# Molecular recognition of a PadR-family regulator by an antibody Fv

The target is a transcription regulator PadR N-terminal domain-containing protein from Actinomycetes.

Target sequence: MADGNPQLTPAAFQTLLALAKGRAHGYAIMGFVDEVSGGTDRLGPGTLYRTLGRLVADGLVEEAPDASEDQPHDSRRRYYRLTRAGREVAAREAEFLSRLVAVADQAGLLKRAESA

Starting antibody Fv: VH: EVQLLESGGGLVQPGGSLRLSCAASGFTFSYFNMSWVRQAPGKGLEWVSSITEVEGTTYYADSVKGRFTISRDNSKNTLYLQMNSLRAEDTAVYYCARFPLGLDDSPASRPVWGQGTTVTVSS VL: QAVLTQPASLSASPGASASLTCTLRSGISVGFNPVYWYQQKPGSPPQYLLRYFSDSNKQQGSGVPSRFSGSKDASANAGILLISGLQSEDEADYYCMIDHRLGYVFGGGTKLTVL

The two are predicted to dock like this:
């Protein structure tokens, strides 16, 4: 936090991951985060939309065009997508985490379940 | 009604070139990733190439990289596949397809397939 | 190892159920990937049946009867297409698909025979 570099909370990074391949609406993002965390790190709609608001303000995420142009306007959902900056930030974080995982592996912290 | 209609297939000799086109209608073409998928006679489906809704971002299967070029013209609602240095193993029905990526589950992003156009590479 | 593996064939009786599997390669978790299913009859293009990410995030293709449903078996790392109340017109080839490395990968397909 005091390092001068942007730091992503786990929720923010997982939100960027949910958008890494394409646009998604808020409930799809929540479902992805729930699945990735194994259900232990659920985001409520309030926390998610505050996280999205922060990511939009930081220029990492933007609202995508409504892909359901043929649907009634009142049934359309807001879709989000990564900006170019958002993609770059997510990629840097992923690469950093990959290096940390490699260190953890060398230290013997990554073990298969022995009773399995 | 969403429709994808391929054209430009035909018989060509090894080493030759063909350009496939896919005319899209019934949806806002510029909002969607577009793909080519092929199926050799009696074989399964093989993804060939995709181009994202943001022009200039293209992806290719290893089997066609360097020989095929995907492009789109959003003003004409048309997807293209330029196929160069064709080989006998490129013989297939080529389908234009609209596929979502990731978590995009909007009703308008449901997968849609064209009818296919046949490419035969034979001496 | 193939990214997606499907059995080459499956037979089942009219009125019974068929369970078609799509197994993802080790290192690719079925839990993090929507699995798409397509039906293809001879001489025709594939047709979209459904996708399944989770029970709260799934989509039926337009006009596809509810007797077609998707699920996942996490312990087998597999997507599953269940077809209940089998009818003769369900005899077809069935393909699974995921997005992978910003492209797509198809399984090898399963020929379903209704006897």
């Amino acid at each position: 936090m005091a390092d001068g570099n942007p730091q992503l909370t786990p929720a923010a990074f997982q939100t960027l991951l949910a958008l890494a391949k394409g646009r998604a609406h808020g409930y799809a993002i929540m479902g992805f985060v729930d699945e990735v965390s194994g259900g232990t790190d659920r985001l409520g709609p309030g926390t998610l939309y505050r996280t999205l608001g922060r990511l939009v303000a930081d220029g990492l995420v933007e609202e995508a065009p409504d892909a359901s142009e043929d649907q009634p306007h009142d049934s359309r959902r807001r879709y989000y997508r990564l900006t170019r900056a958002g993609r770059e930030v997510a990629a840097r974080e992923a690469e950093f985490l990959s290096r940390l995982v490699a260190v953890a592996d060398q230290a013997g912290l990554l073990k298969r379940a022995e009773s399995a | 009604e969403v429709q994808l209609l391929e054209s430009g297939g035909g018989l060509v000799q090894p080493g030759g070139s063909l350009r496939l086109s896919c005319a899209a209608s019934g949806f806002t073409f510029s909002y969607f990733n577009m793909s080519w998928v092929r199926q050799a006679p009696g074989k399964g489906l093989e993804w060939v190439s995709s181009i994202t809704e943001v022009e200039g971002t293209t992806y290719y299967a290893d089997s066609v990289k360097g020989r095929f070029t995907i492009s789109r013209d959003n003003s004409k609602n048309t997807l293209y596949l330029q196929m160069n240095s064709l080989r006998a193993e490129d013989t297939a029905v080529y389908y234009c397809a609209r596929f979502p990526l990731g978590l995009d589950d909007s009703p308008a992003s449901r997968p849609v397939w064209g009818q296919g156009t046949t490419v035969t590479v034979s001496s | 190892q193939a990214v997606l593996t499907q059995p080459a064939s499956l037979s089942a009786s009219p009125g019974a159920s068929a369970s078609l599997t799509c197994t993802l390669r080790s290192g690719i978790s079925v839990g993090f990937n929507p699995v798409y299913w397509y039906q293809q009859k001879p001489g025709s293009p594939p047709q979209y049946l459904l996708r399944y990410f989770s029970d709260s995030n799934k989509q039926q293709g337009s006009g596809v009867p509810s007797r077609f449903s998707g699920s996942k078996d996490a312990s087998a790392n597999a997507g599953i297409l269940l077809i209940s109340g089998l009818q003769s017109e369900d005899e077809a080839d069935y393909y699974c698909m995921i997005d992978h490395r910003l492209g797509y990968v198809f399984g090898g397909g399963t020929k379903l025979t209704v006897l």

In the starting complex, the antibody meets a target loop bearing Lys21, Arg23 and His25. VL Asp99 forms a salt bridge with the lysine, VH Asp104 forms one with the arginine, and VH Asp105 hydrogen-bonds to the histidine. On the target's helices, Ala18, Ala28 and Phe32 receive VH Leu103, while Phe32, Glu35 and Val36 meet phenylalanines from VL. The target stretch from Pro65 to Glu69, together with Tyr79, offers further surface to CDR-H1 and CDR-H3.

All structures, and all judgments of stronger, weaker or unchanged binding, are computed rather than measured. Residues are numbered sequentially along each chain, without a standard antibody scheme.

## 1. VH p.Asn33Arg and p.Glu55Asp

The binder is modified through VH p.Asn33Arg and p.Glu55Asp, and its predicted affinity for the target rises. In CDR-H2, Glu55 has no lasting partner, whereas Asp55 forms a salt bridge with target Arg84. Its neighbour VH Val54 also comes to rest against target Arg81. Position 33, in CDR-H1, makes no persistent contact as either asparagine or arginine at this stage.

Both acids carry the same charge, so the shorter one may simply place its carboxylate better, although the effects of the two mutations cannot be separated here. Both are carried forward into the running best.

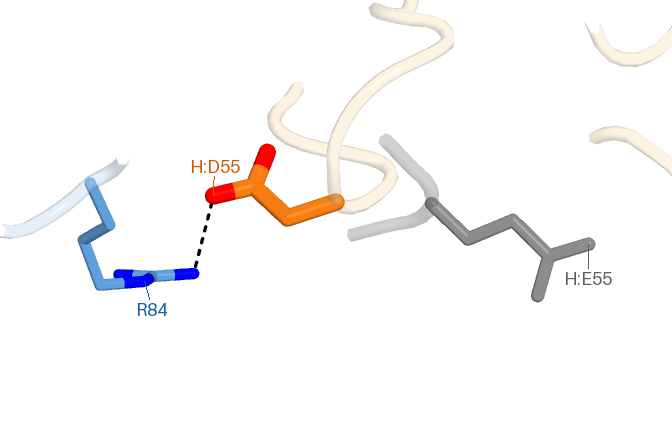
VH p.Glu55Asp beside target Arg84, with the old binder laid onto the new pose, the old side chain in gray, the new one in orange and the target in blue. Throughout, dashed lines are the polar contacts of just the one model drawn; the text counts only contacts that most of the models share.

## 2. VH p.Asp55Trp

In silico, VH p.Asp55Trp should lower affinity for the target. The salt bridge to target Arg84 gives way to an indole ring lying against target Thr83, Arg84 and Arg87, and VH Asp105 gains a hydrogen bond to target Tyr79. Tryptophan can stack well on arginine, but at this basic patch broader contact apparently does not repay the loss of a complementary charge. VH Asp55 stays.

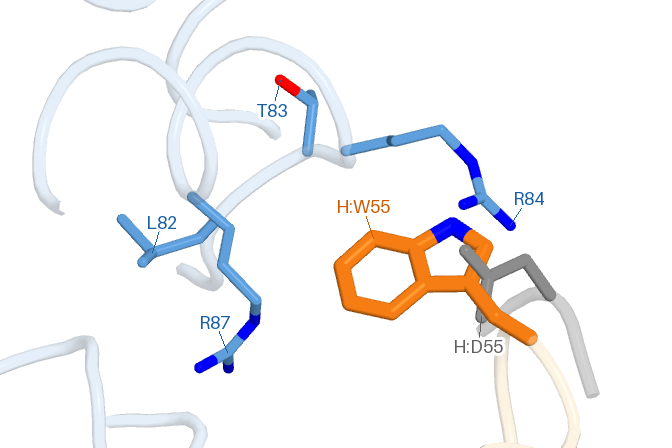
VH p.Asp55Trp with target Leu82, Thr83, Arg84 and Arg87.

## 3. VL p.Asn33Tyr

The takeaway for VL p.Asn33Tyr is that predicted binding holds about steady. In the running best, this CDR-L1 asparagine hydrogen-bonds to target Lys21, which the tyrosine only grazes. Elsewhere, VH Ser106 gains a hydrogen bond to target Arg23, while VH Tyr31, Val54 and Asp55 lose their respective contacts with target Pro65, Arg81 and Arg84. These losses do not readily explain a level outcome. The mutation is not carried forward.

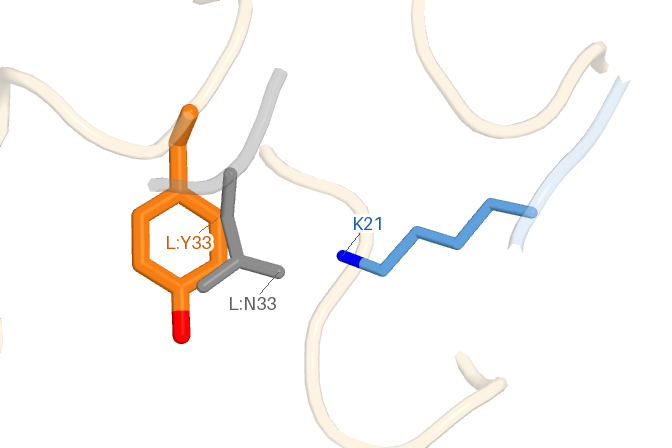
VL p.Asn33Tyr beside target Lys21.

## 4. VL p.Ser54Thr

VL p.Ser54Thr is predicted to improve affinity for the target. The serine, in CDR-L2, has no stable contact, but threonine settles against target Glu35, on a helix. Threonine keeps the hydroxyl and adds a methyl group, which plausibly fills a small gap beside the glutamate. This design becomes the running best.

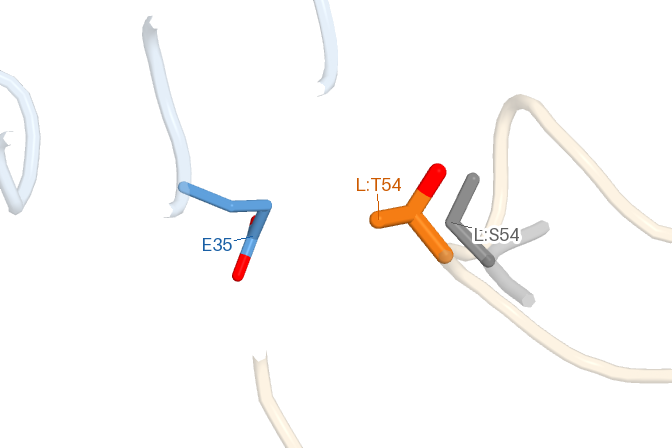
VL p.Ser54Thr beside target Glu35.

## 5. VH p.Asp104Asn and VL p.Asn57Thr

In silico, the affinity of the design carrying VH p.Asp104Asn and VL p.Asn57Thr declines relative to the running best. In CDR-H3, Asp104 pairs with the charge of target Arg23 and leans on target Tyr79; the neutral asparagine merely rests against the arginine. In CDR-L2, Thr57 turns a glancing contact with target Ala28 into a closer one. VH Ala108 gains target Ser68, but VH Tyr31 leaves target Pro65 and Asp66, and VH Val54 leaves target Arg81.

The missing salt bridge is a likely cause, though this pair of mutations does not isolate it. Neither is kept.

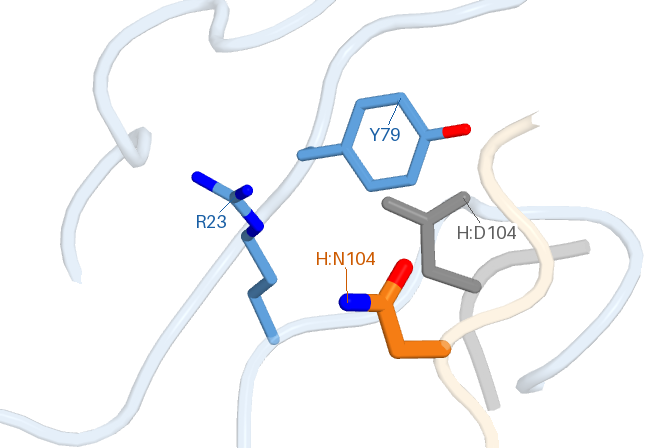
VH p.Asp104Asn with target Arg23 and Tyr79.

## 6. VH p.Asp55Asn

When the binder is modified through VH p.Asp55Asn, its computed affinity falls. The salt bridge with target Arg84 disappears, the amide finds no steady partner, and VH Tyr31 loses touch with target Asp66. Asparagine has nearly the shape of aspartate without its charge, so the comparison suggests that charge is what this position contributes. The running best retains the aspartate.

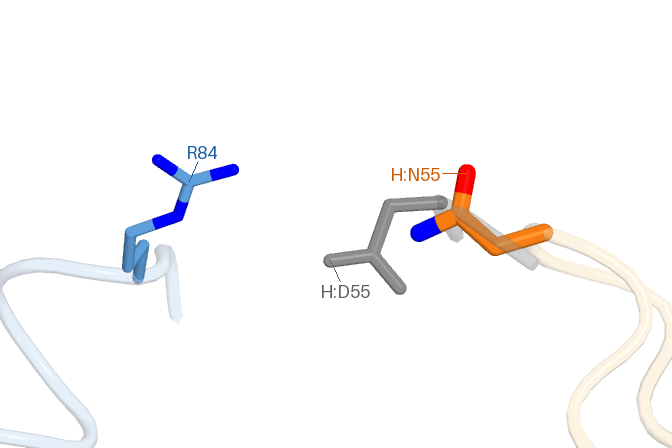
VH p.Asp55Asn beside target Arg84.

## 7. VH p.Val54Lys

By computation, VH p.Val54Lys should lower affinity for the target. The CDR-H2 valine lies against target Arg81. Lysine preserves that contact and adds both a salt bridge to target Glu62 and a hydrogen bond to the backbone of target Leu82, but it brings a positive charge close to Arg81. Meanwhile, the VH Tyr31 backbone bonds to target Arg23, and VH Ala108 replaces Tyr31 against target Ala67.

Repulsion, together with the cost of desolvating and ordering a flexible side chain, may outweigh the new polar bonds. Valine is retained.

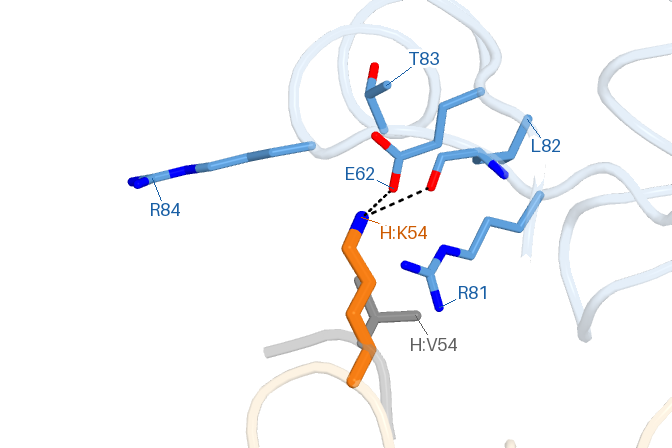
VH p.Val54Lys with target Glu62 and Arg81 through Arg84.

## 8. VH p.Asp104Thr

For VH p.Asp104Thr, the conclusion is that modelled binding deteriorates. Threonine stays against target Tyr79 and adds a hydrogen bond to it, but cannot form the salt bridge with target Arg23. VH Tyr31 loses target Asp66 and gains a backbone hydrogen bond to target Arg23, while VH Ala108 and VL Leu102 reach target Ala67 and Arg87, respectively.

With only one residue changed, this design strengthens the inference from design 5 that the arginine is best met by a carboxylate. VH Asp104 stays.

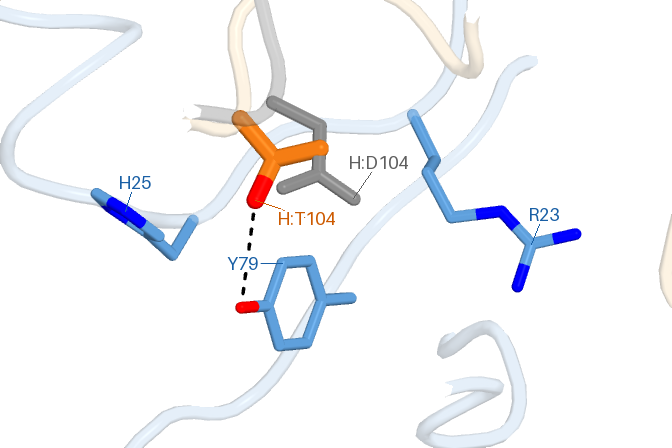
VH p.Asp104Thr with target Arg23, His25 and Tyr79.

## 9. VH p.Phe99Met

VH p.Phe99Met improves the predicted affinity for the target. Neither side chain at this CDR-H3 position holds a steady contact with the target, and the gain appears elsewhere, where VL Leu102 now lies against target Lys21. A flexible methionine may let the neighbouring loops settle differently than a rigid ring does, but the contacts do not establish a mechanism. The mutation joins the running best.

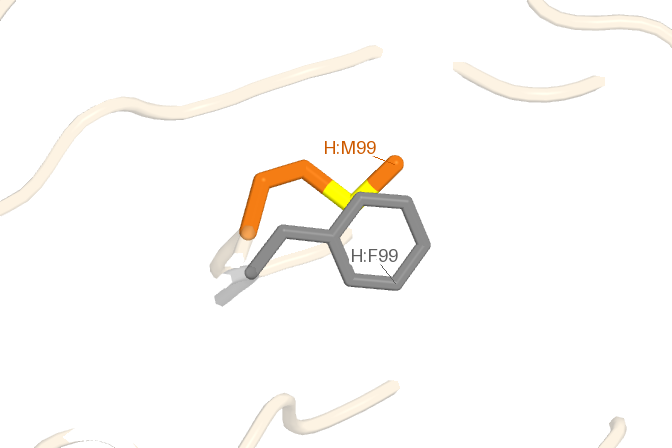
VH p.Phe99Met, with no target residue near enough to be drawn.

## 10. VL p.Asn33Arg

In silico, the affinity of the VL p.Asn33Arg design drops below that of the running best. The asparagine's hydrogen bond to target Lys21 is lost, and arginine finds no lasting replacement. The same lysine also loses its hydrogen bond with the VL Asp99 backbone and its contact with VL Leu102.

Tyrosine gives up the asparagine's bond at no evident cost in design 3, albeit in an earlier background. The penalty here may therefore come from placing a positive charge near the lysine and disturbing its other partners. VL Asn33 is retained.

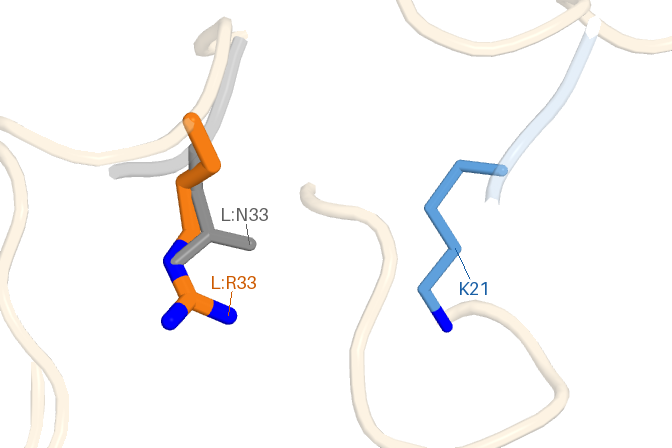
VL p.Asn33Arg beside target Lys21.

## 11. VH p.Val54Thr and p.Asp104Ile

The binder is altered through VH p.Val54Thr and p.Asp104Ile, and its predicted affinity falls sharply. VH Thr54 touches target Arg81, as valine does. VH Ile104 lies against target Arg23, Ala24 and Tyr79, but lacks both the salt bridge and the main-chain hydrogen bond that aspartate makes with Arg23. VL Asp99 and Leu102 also lose their packing against target Lys21.

Given design 8, VH position 104 is the likelier source of the decline, although a contribution from the threonine cannot be excluded. Both mutations are set aside.

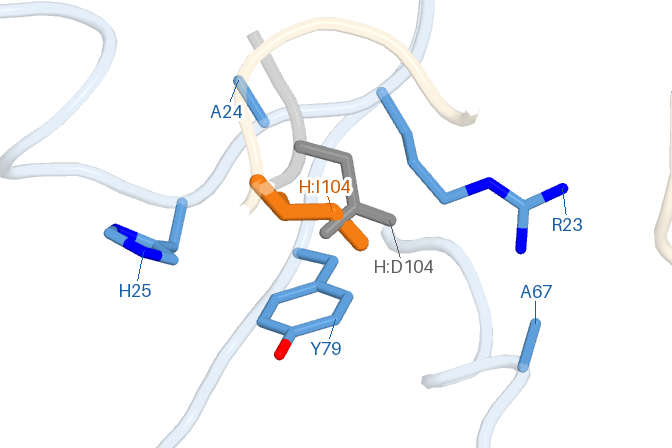
VH p.Asp104Ile with target Arg23, Ala24, His25, Ala67 and Tyr79.

## 12. VH p.Glu53Trp and p.Leu101Trp

In silico, VH p.Glu53Trp with p.Leu101Trp should lower affinity greatly. In CDR-H2, Trp53 presses against target Arg81, which the glutamate only brushes. In CDR-H3, Leu101 skims target Lys21, Gly22 and Arg23, and its replacement skims just the first two. The pose shifts: VH Ser106 gains a hydrogen bond to target Arg23, while VH Val54 parts from target Arg81 and VL Thr54 from target Glu35.

The added bulk seems to be accommodated by displacing the antibody, though neither ring can be blamed alone. The running best is unchanged.

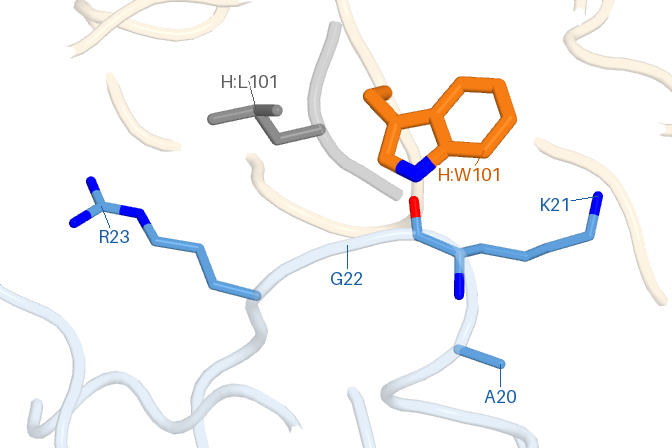
VH p.Leu101Trp with target Ala20, Lys21, Gly22 and Arg23.

## 13. VH p.Ser106Asn

The takeaway for VH p.Ser106Asn is that computed binding stays much the same. This CDR-H3 serine makes only faint contact with target Tyr79, and asparagine extends equally faint contact to target Ala67 and Ser68. VH Asp104 no longer rests on target Tyr79. Neither small polar residue engages the target firmly, which may explain the tolerance. Serine remains.

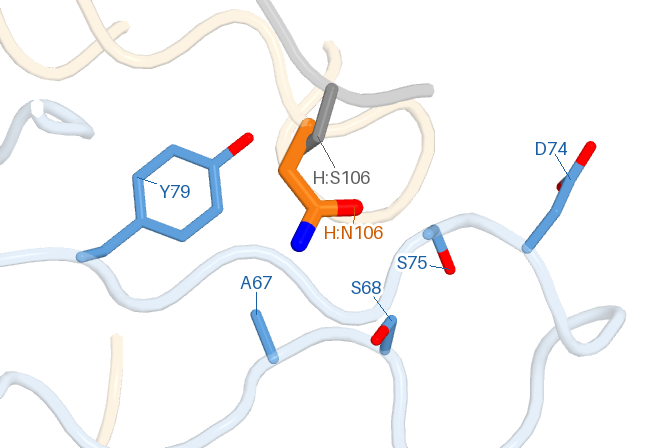
VH p.Ser106Asn with target Ala67, Ser68, Asp74, Ser75 and Tyr79.

## 14. VH p.Tyr31Phe

VH p.Tyr31Phe is expected to leave affinity essentially as it is. The CDR-H1 tyrosine lies along target Pro65, Asp66 and Ala67. Phenylalanine keeps only the proline contact, but its backbone gains a hydrogen bond to target Arg23. The hydroxyl appears dispensable, perhaps because the gain offsets the losses. The running best keeps tyrosine.

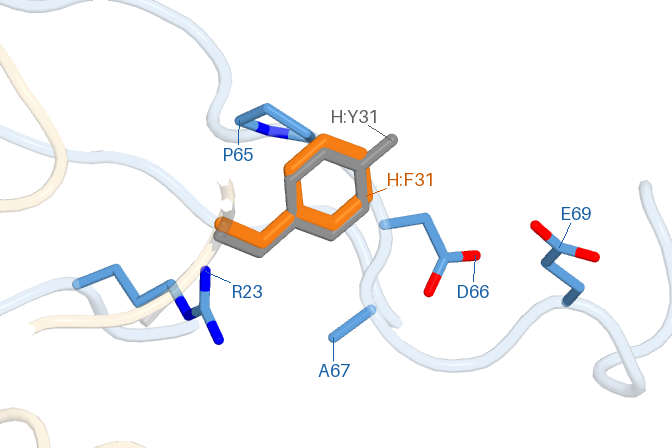
VH p.Tyr31Phe with target Arg23, Pro65, Asp66, Ala67 and Glu69.

## 15. VH p.Leu101Tyr

In silico, the affinity of the VH p.Leu101Tyr design declines steeply relative to the running best. Leucine's light contact with target Lys21, Gly22 and Arg23 shrinks to a graze of Lys21. VH Arg33 loses the hydrogen bond it now makes to that lysine's backbone, VL Leu102 loses contact with the same residue, and VL Thr54 separates from target Glu35.

Read alongside design 12, this suggests that a large aromatic residue here disrupts the surrounding fit, even though leucine itself touches little. The mutation is not kept.

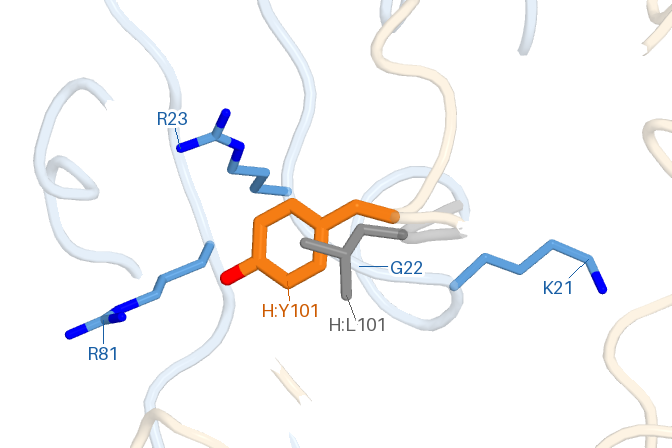
VH p.Leu101Tyr with target Lys21, Gly22, Arg23 and Arg81.

## What the target wants from a binder

The best overall is design 9, which carries VH p.Asn33Arg, p.Glu55Asp and p.Phe99Met with VL p.Ser54Thr. It is predicted to bind far better than the starting antibody, and its interface is modelled with confidence.

Its sequence: VH: EVQLLESGGGLVQPGGSLRLSCAASGFTFSYFRMSWVRQAPGKGLEWVSSITEVDGTTYYADSVKGRFTISRDNSKNTLYLQMNSLRAEDTAVYYCARMPLGLDDSPASRPVWGQGTTVTVSS VL: QAVLTQPASLSASPGASASLTCTLRSGISVGFNPVYWYQQKPGSPPQYLLRYFTDSNKQQGSGVPSRFSGSKDASANAGILLISGLQSEDEADYYCMIDHRLGYVFGGGTKLTVL

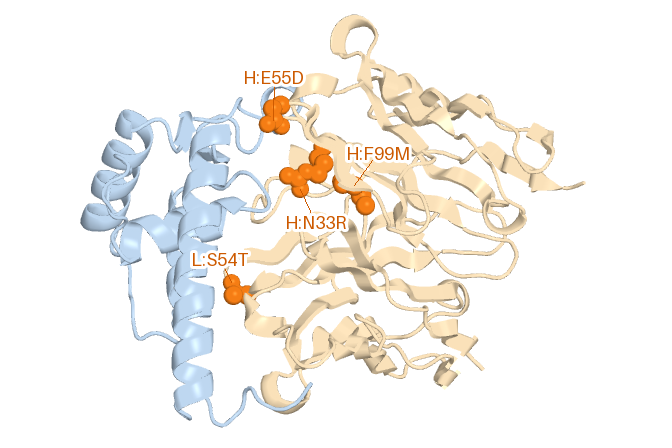
The whole final complex, with the target in pale blue, the binder in pale orange and the side chains that differ from the start as orange spheres.

The predictions favor aspartate at VH 104 and VH 55, opposite target Arg23 and Arg84; every design with a neutral replacement at either position fares worse. They also favor keeping target Lys21 surrounded, with hydrogen bonds from VH Arg33, VL Asn33 and the backbones of VH Gly102 and VL Asp99, and packing from VL Leu102. Methionine at VH 99 seems to help indirectly.

Compact side chains are preferred at VH 54 and VL 54, where valine meets target Arg81 and threonine meets target Glu35. VH Leu103, VL Phe32 and VL Phe53 supply nonpolar contact with the target's helices, although no mutation tests them. There is latitude for tyrosine or phenylalanine at VH 31, and for serine or asparagine at VH 106.

The predictions disfavor positive charge at VH 54 or VL 33, both near basic target residues, and large aromatic rings at VH 101. On this surface, extra contact is not expected to make up for a mismatched charge or a disturbed fit.